Q: The target is a DUF3572 domain-containing protein from Hyphomicrobiales, with this sequence: MNSSEETAIAILGWLANEPELLGRFLALTGTDPSSLRHAAADPGFLAGVVDFLMGHEPTLLAFCAATGTRPEDVVRAHAVLSGPDNPGDF

The starting design is a 94-residue minibinder: GYEEVVREARRVIRRREPFLDEGEARGLRRLLRALERHYERLREAERAGAPEPVLRRLRRAILRAALAIHLVAFAGPPERGERFFEIIRRQAAQ

Computed backbone of the complex, before any changes:
Amino acid sequence: MNSSEETAIAILGWLANEPELLGRFLALTGTDPSSLRHAAADPGFLAGVVDFLMGHEPTLLAFCAATGTRPEDVVRAHAVLSGPDNPGDF
Amino acid sequence: GYEEVVREARRVIRRREPFLDEGEARGLRRLLRALERHYERLREAERAGAPEPVLRRLRRAILRAALAIHLVAFAGPPERGERFFEIIRRQAAQ
Repeated sequence: MNSSEETAIAILGWLANEPELLGRFLALTGTDPSSLRHAAADPGFLAGVVDFLMGHEPTLLAFCAATGTRPEDVVRAHAVLSGPDNPGDF
Repeated sequence: GYEEVVREARRVIRRREPFLDEGEARGLRRLLRALERHYERLREAERAGAPEPVLRRLRRAILRAALAIHLVAFAGPPERGERFFEIIRRQAAQ
């Protein structure tokens, strides 16, 4: 069971209805829309989704308010997804 | 209901797999697995008589995972998936 992966996926689903934020995420990561399917298989991509929110506090708080997710759960998800088991992110 | 969301997500991925490379298929299957875990948790919580706030959180988790699948499956051309999106939207309105 990977609750950190599930948190990252919830962020992605939230971004799906936030077109300006989604566009900024894709631009910052160099991900074009047509490559999202391949990126979604990459453990580093999910870490990057969480990292995107953590890099901008108002966006993080907006996600948490919209979903009922606590900010500490997002921080924990980032730590787990970026840990030793995902060397591509560190 | 939410069973329909899961069923349609499976159908979307099944119909697209012949046109996807292995990395792409793996990405969609990862998202589907998360959706299925949320659905199973909802089923378990319902059987256990969990309080409404718990059920609501699980339902929203299912819908967010489904939105992620929709985004990823239909990003870029050709863009299709109106049926799946409509099922998600209909369930969210309830």

Where do they meet?

A: Binder helices 2 and 3 lie against a mostly helical site. The target presents an acidic pair, E5 and E6, a largely nonpolar surface including I9, A10, L12, G13 and L36, and a polar edge at R37 and H38. The binder happens to have its own R37 and H38 too. Every structure and outcome here is computed rather than measured.

Q: Taking the start as the incumbent, the design to beat, do binder substitutions E24R and R37K reduce affinity for the target?

A: Yes, they sharply reduce predicted affinity. Binder E24 forms a salt bridge with target R37, and binder R37 with target E5 and E6, but the variant has no reliable placement. Facing arginine with arginine may be costly, though either substitution could be responsible.

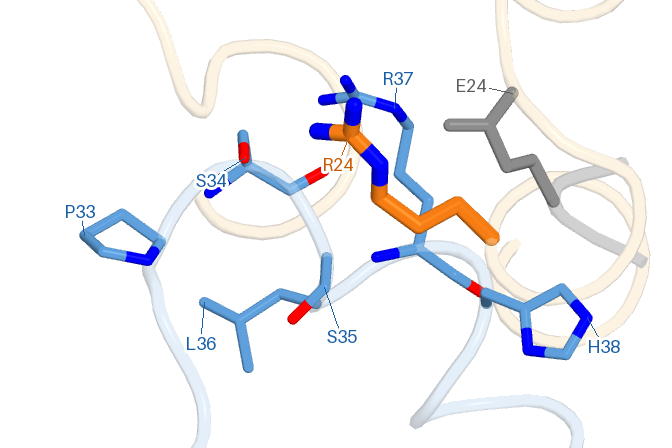
E24R overlaid on the incumbent's pose, with the old side chain gray, the new one orange and target residues, including R37 and H38, blue. These views use one predicted model apiece and draw its polar contacts as dashes; the text counts only contacts that most of the models share.

Q: Does R64L weaken binding?

A: No, it greatly strengthens predicted binding, and this design becomes the incumbent. On helix 3, leucine keeps arginine's contacts with target A10 and T67 and adds W14. Binder R60 also gains packing and a hydrogen bond to the backbone of target T67. This patch seems to prefer a nonpolar side chain to a charge.

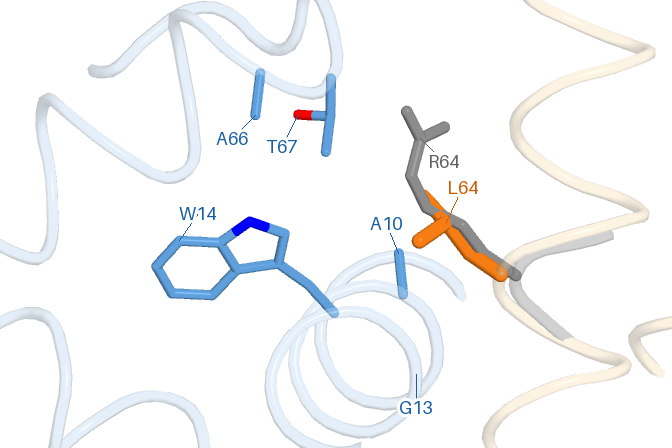
R64L beside target A10, W14 and T67.

Q: Do G23K and A65R disrupt the binder's association with the target?

A: Yes, modelled association is severely disrupted. Binder G23 only grazes target R37, H38 and A41, and binder A65 grazes target I9. With two long, positive side chains there, the binding arrangement becomes uncertain, and their effects cannot be separated.

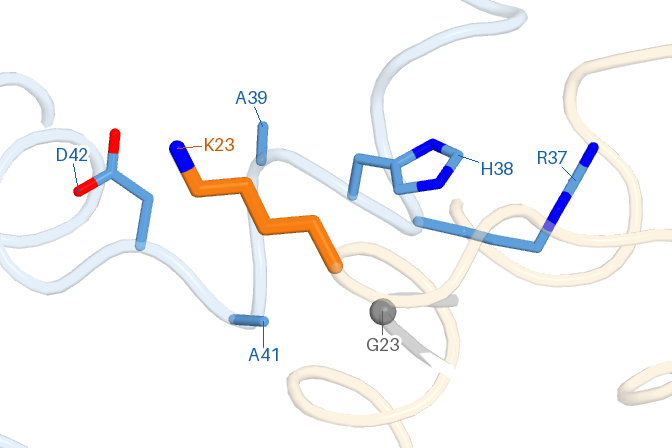
G23K overlaid near target R37, H38 and A41.

Q: Is binding diminished in the design with E24Q and F74Y?

A: Yes, it is predicted to be greatly diminished, with no dependable complex. Glutamine lacks the charge for binder E24's salt bridge to target R37, while tyrosine adds a hydroxyl to binder F74, which brushes the same arginine. The lost charge is a plausible cause, but is not isolated.

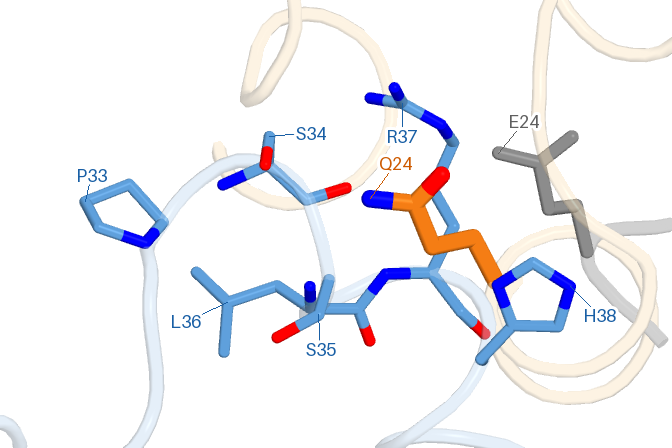
E24Q overlaid near target R37 and H38.

Q: How would you characterise the impact of D21Y and A75E on the bound state?

A: The modelled bound state is strongly destabilised, and its geometry is unclear. Both are binder loop positions: D21 hydrogen-bonds to target H38, while A75 rests against target P33 and L36 and makes a backbone hydrogen bond to target R37. Losing a polar partner or bringing charge to a nonpolar contact could each hurt.

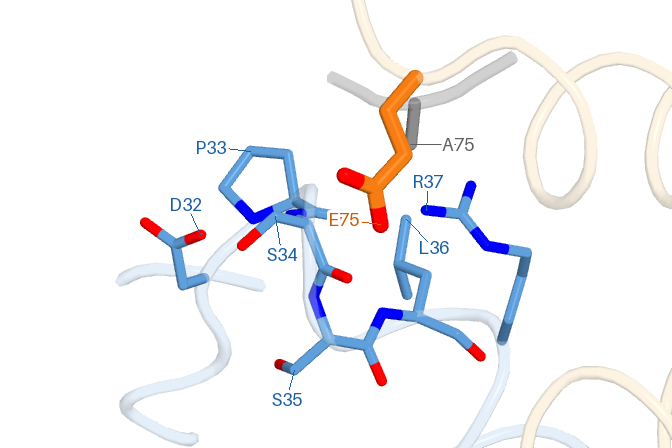
A75E overlaid near target P33, L36 and R37.

Q: Is G23E likely to make the binder stickier toward the target?

A: No, it is predicted to be far less sticky. The helix 2 glycine lies just within reach of target R37, H38 and A41, and the glutamate variant cannot be placed reliably. Those faint contacts do not explain so large a loss in this background.

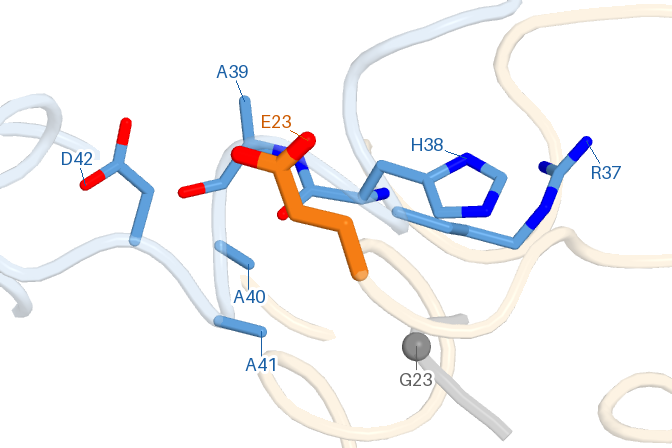
G23E overlaid near target R37, H38 and A41.

Q: Does A73F reduce the binder's affinity?

A: Yes, it reduces computed affinity. This helix 3 position keeps its backbone hydrogen bond to target R37, and binder V72 gains contact with target A40, but binder A75 loses its backbone bond to that arginine. The ring may nudge the neighbouring loop.

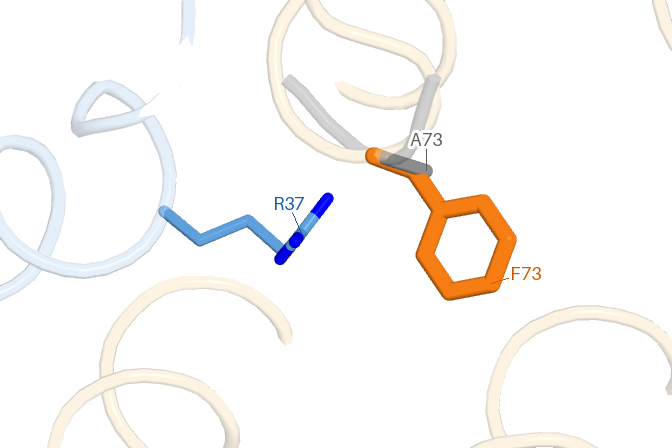
A73F beside target R37.

Q: Does R37N in the binder weaken binding?

A: Yes, predicted binding falls steeply, and no clear complex emerges. In the incumbent, this helix 2 arginine forms a salt bridge with target E6. Short, neutral asparagine presumably lacks both the reach and the charge to replace it.

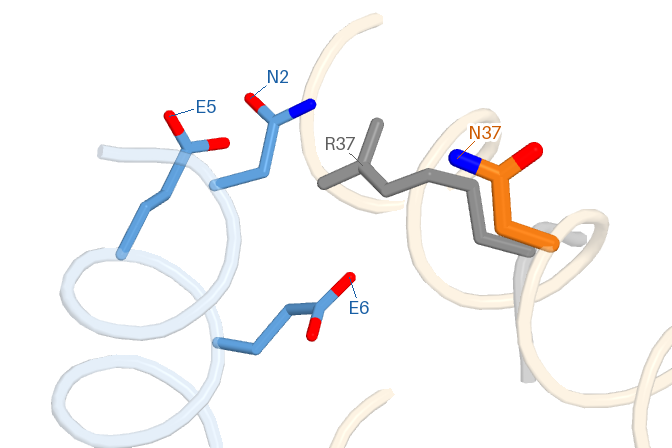
Binder R37N overlaid near target N2, E5 and E6.

Q: Do L20E and E24D disrupt association?

A: Yes, computed association is badly disrupted, leaving the new contacts unknown. Binder loop residue L20 skims target R37, while binder E24 pairs with that arginine and touches target H38. Aspartate keeps the charge with less reach, so geometry may matter, but the added glutamate could equally be at fault.

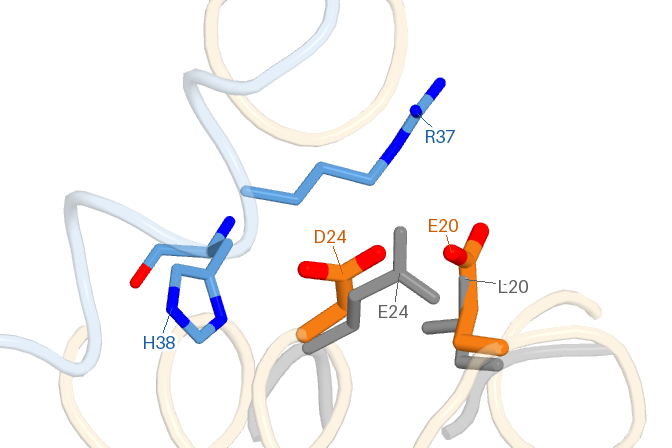
L20E and E24D beside target R37 and H38.

Q: Is binding diminished in the R30K design?

A: Yes, heavily diminished in the prediction, with no settled arrangement. Binder R30, on helix 2, lies against target L46, forms a salt bridge with target E5 and hydrogen-bonds to the backbone of target A40. Lysine retains the charge, but probably cannot span these partners as arginine's broad guanidinium group does.

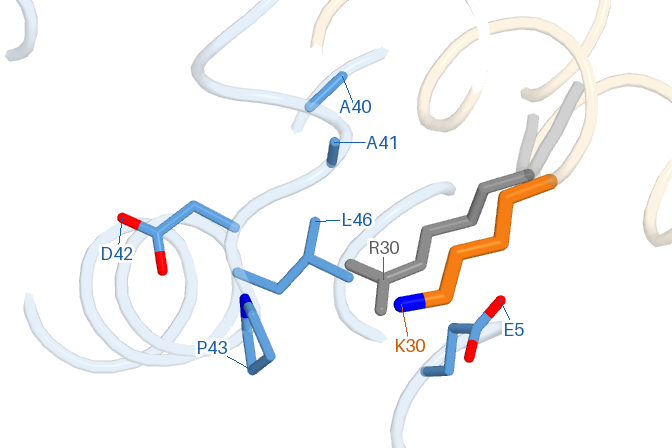
R30K overlaid near target E5, A40 and L46.

Q: What is the impact of L71F on the bound state?

A: The predicted bound state is greatly destabilised. Binder L71, on helix 3, nestles among target L12, A16, L22 and L36, whereas the variant has no trustworthy fit. Phenylalanine is also nonpolar, so its larger, rigid ring may simply be the wrong shape.

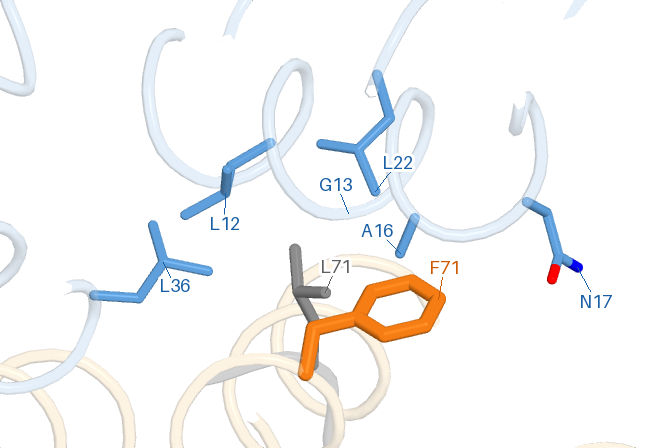
L71F overlaid near target L12, A16, L22 and L36.

Q: Are L67Q and A68Q likely to make the binder stickier?

A: No, it is expected to be much less sticky, and its position becomes uncertain. On helix 3, L67 meets target G13 and A68 meets target L12. Two long polar side chains may be hard to accommodate against that helix, though neither is assessed alone.

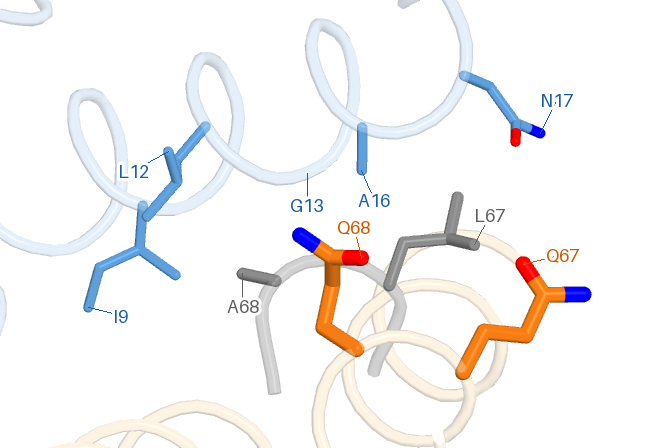
L67Q and A68Q overlaid near target L12 and G13.

Q: Does H38R in the binder reduce affinity?

A: Yes, predicted affinity drops a great deal. Like the histidine, this helix 2 arginine lies against target E6, and it even adds a hydrogen bond to that residue's backbone. The contacts do not account for the loss.

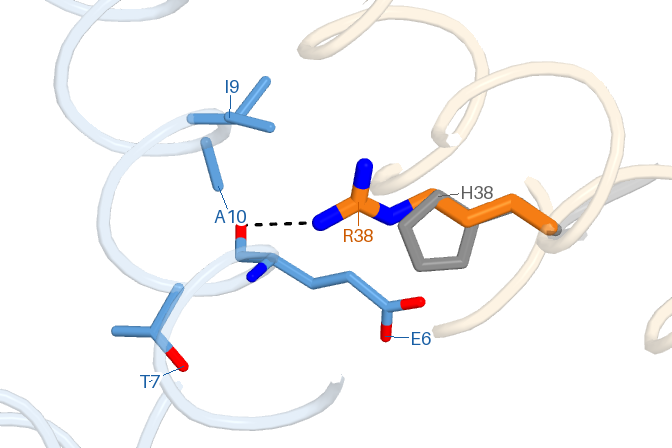
Binder H38R beside target E6, I9 and A10.

Q: Do G23E and L67S together weaken binding?

A: No, they strengthen predicted binding, and both pass into the new incumbent. Binder E23 now rests on target H38, while binder S67 keeps the contact with target G13 and adds a hydrogen bond to target N17. Binder V72 shifts from target L36 to A40, and binder R26 and L28 lose their packing against target A41 and R37, respectively. Since G23E alone does so poorly, serine appears to make the difference, perhaps by offering a small polar partner to target N17. Its effect without G23E is unknown.

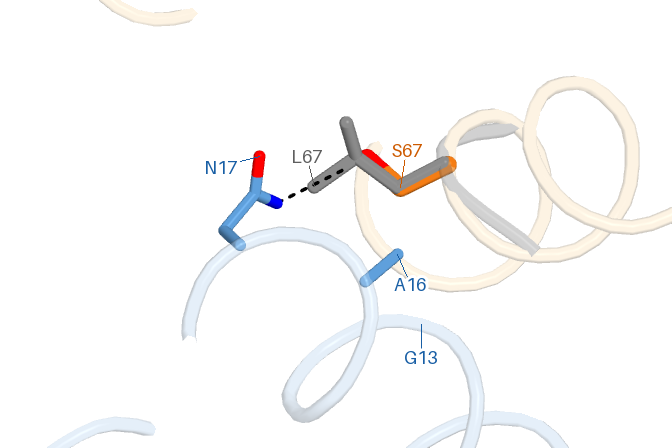
L67S beside target G13, A16 and N17.

Q: Do R26K and L64E disrupt association?

A: Yes, modelled association is disrupted. On helix 2, lysine makes fuller contact with target A41 than arginine does, but glutamate at binder position 64 loses target W14 while keeping A10 and T67. That fits a nonpolar preference at 64, although the lysine may contribute.

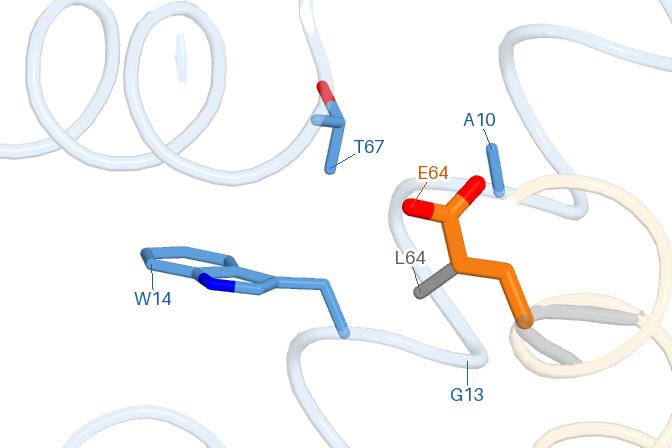
L64E beside target A10, W14 and T67.

Q: Is binding diminished with V72R and A75F?

A: Yes, computed binding is far weaker, with no credible placement. Binder V72 touches target R37 and A40, binder A75 touches target P33 and L36, and both make backbone hydrogen bonds to target R37. Bulk at either position might prevent that close approach.

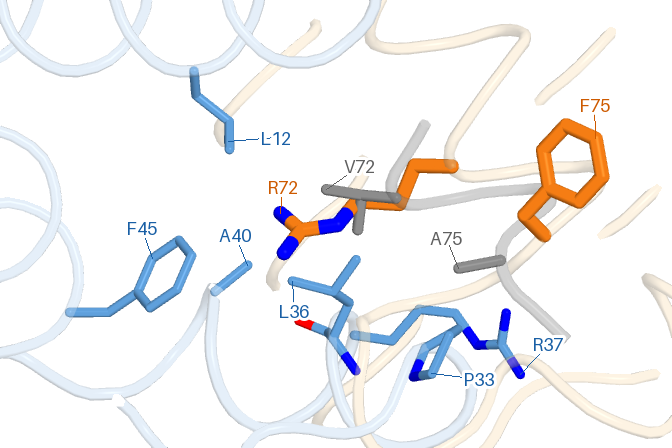
V72R and A75F overlaid near target P33, L36, R37 and A40.

Q: How does A68M affect the bound state?

A: It strongly destabilises the modelled bound state, leaving the geometry unresolved. The binder's alanine sits directly against target L12, and there is probably little room for more. That would also fit the earlier design with glutamine here.

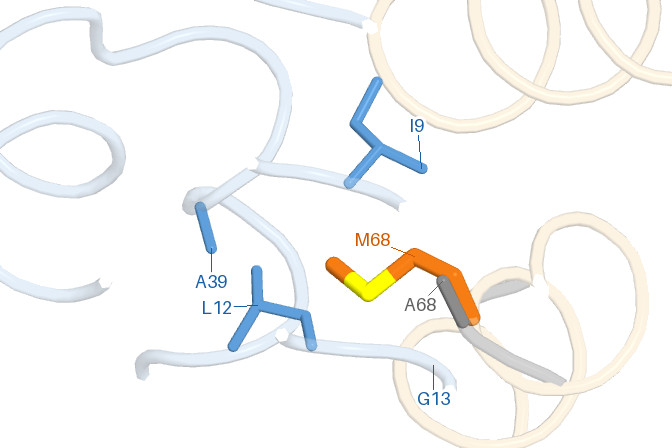
A68M beside target I9, L12 and G13.

Q: Is R16E likely to make the binder stickier?

A: Yes, it is predicted to be stickier, and becomes the incumbent. On helix 1, R16 puts a positive charge near target R37, and glutamate replaces that likely repulsion with a salt bridge. Binder L20 also settles against that arginine. The exchange apparently outweighs losing binder E24's salt bridge to it and binder D21's contacts with target H38.

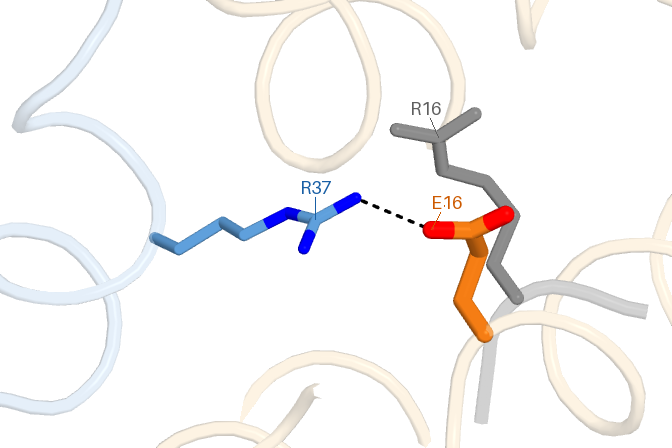
R16E beside target R37.

Q: Does F19Y reduce affinity?

A: No, predicted affinity stays about the same, so the incumbent stands. Either ring at this helix 1 position only brushes target R37, and the added hydroxyl seems to find no useful partner.

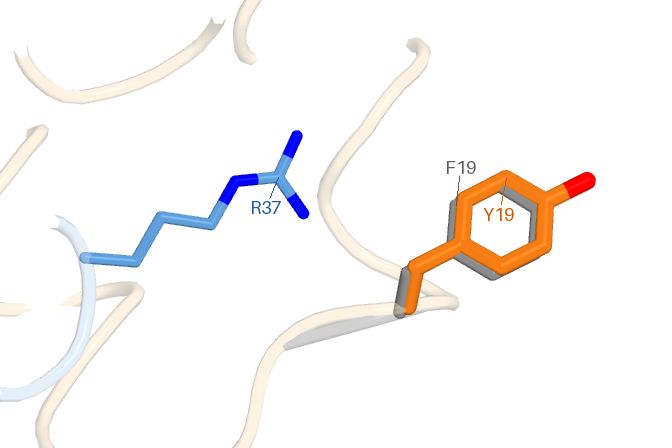
F19Y beside target R37.

Q: Which design comes out best overall?

A: The one carrying R16E, G23E, R64L and L67S, which has a confidently modelled interface and is predicted to bind far better than the start. Its sequence is: GYEEVVREARRVIRREEPFLDEEEARGLRRLLRALERHYERLREAERAGAPEPVLRRLRRAILLAASAIHLVAFAGPPERGERFFEIIRRQAAQ

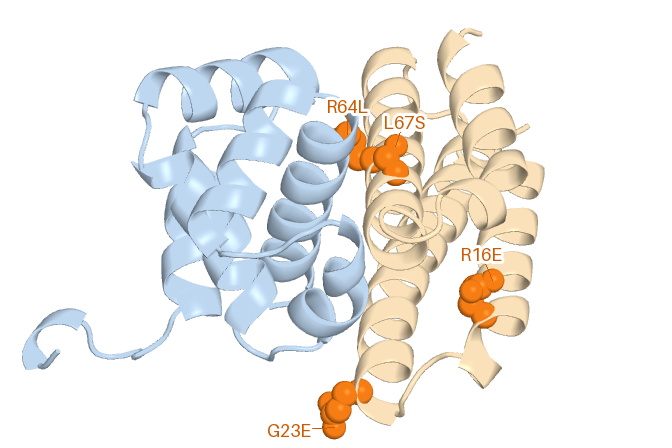
The whole final complex, with the target pale blue, the binder pale orange and side chains that differ from the start as orange spheres.

Q: What does this target want from a binder?

A: The predictions favour a closely fitted nonpolar centre flanked by complementary charges. In the centre, that means binder L64 against target A10, G13 and W14, binder L71 among target L12, A16, L22 and L36, and a small alanine at binder 68 against target L12. Binder L31 covers target I9, though it is never varied. Serine at binder 67 is favoured in combination with glutamate at 23.

On one flank, binder R30, R37 and R41 pair with target E5 and E6, with histidine preferred to arginine at binder 38. On the other, target R37 takes a salt bridge from binder E16, packing from binder L20 and E24, and a backbone hydrogen bond from binder A73.

Within the binder, the predictions disfavour charge at 64, a positive residue at 16, extra bulk at 68, 71 or 73, lysine at 30, asparagine at 37, and G23E on its own. Replacing E24 or enlarging A75 also looks risky, although that evidence comes only from paired substitutions.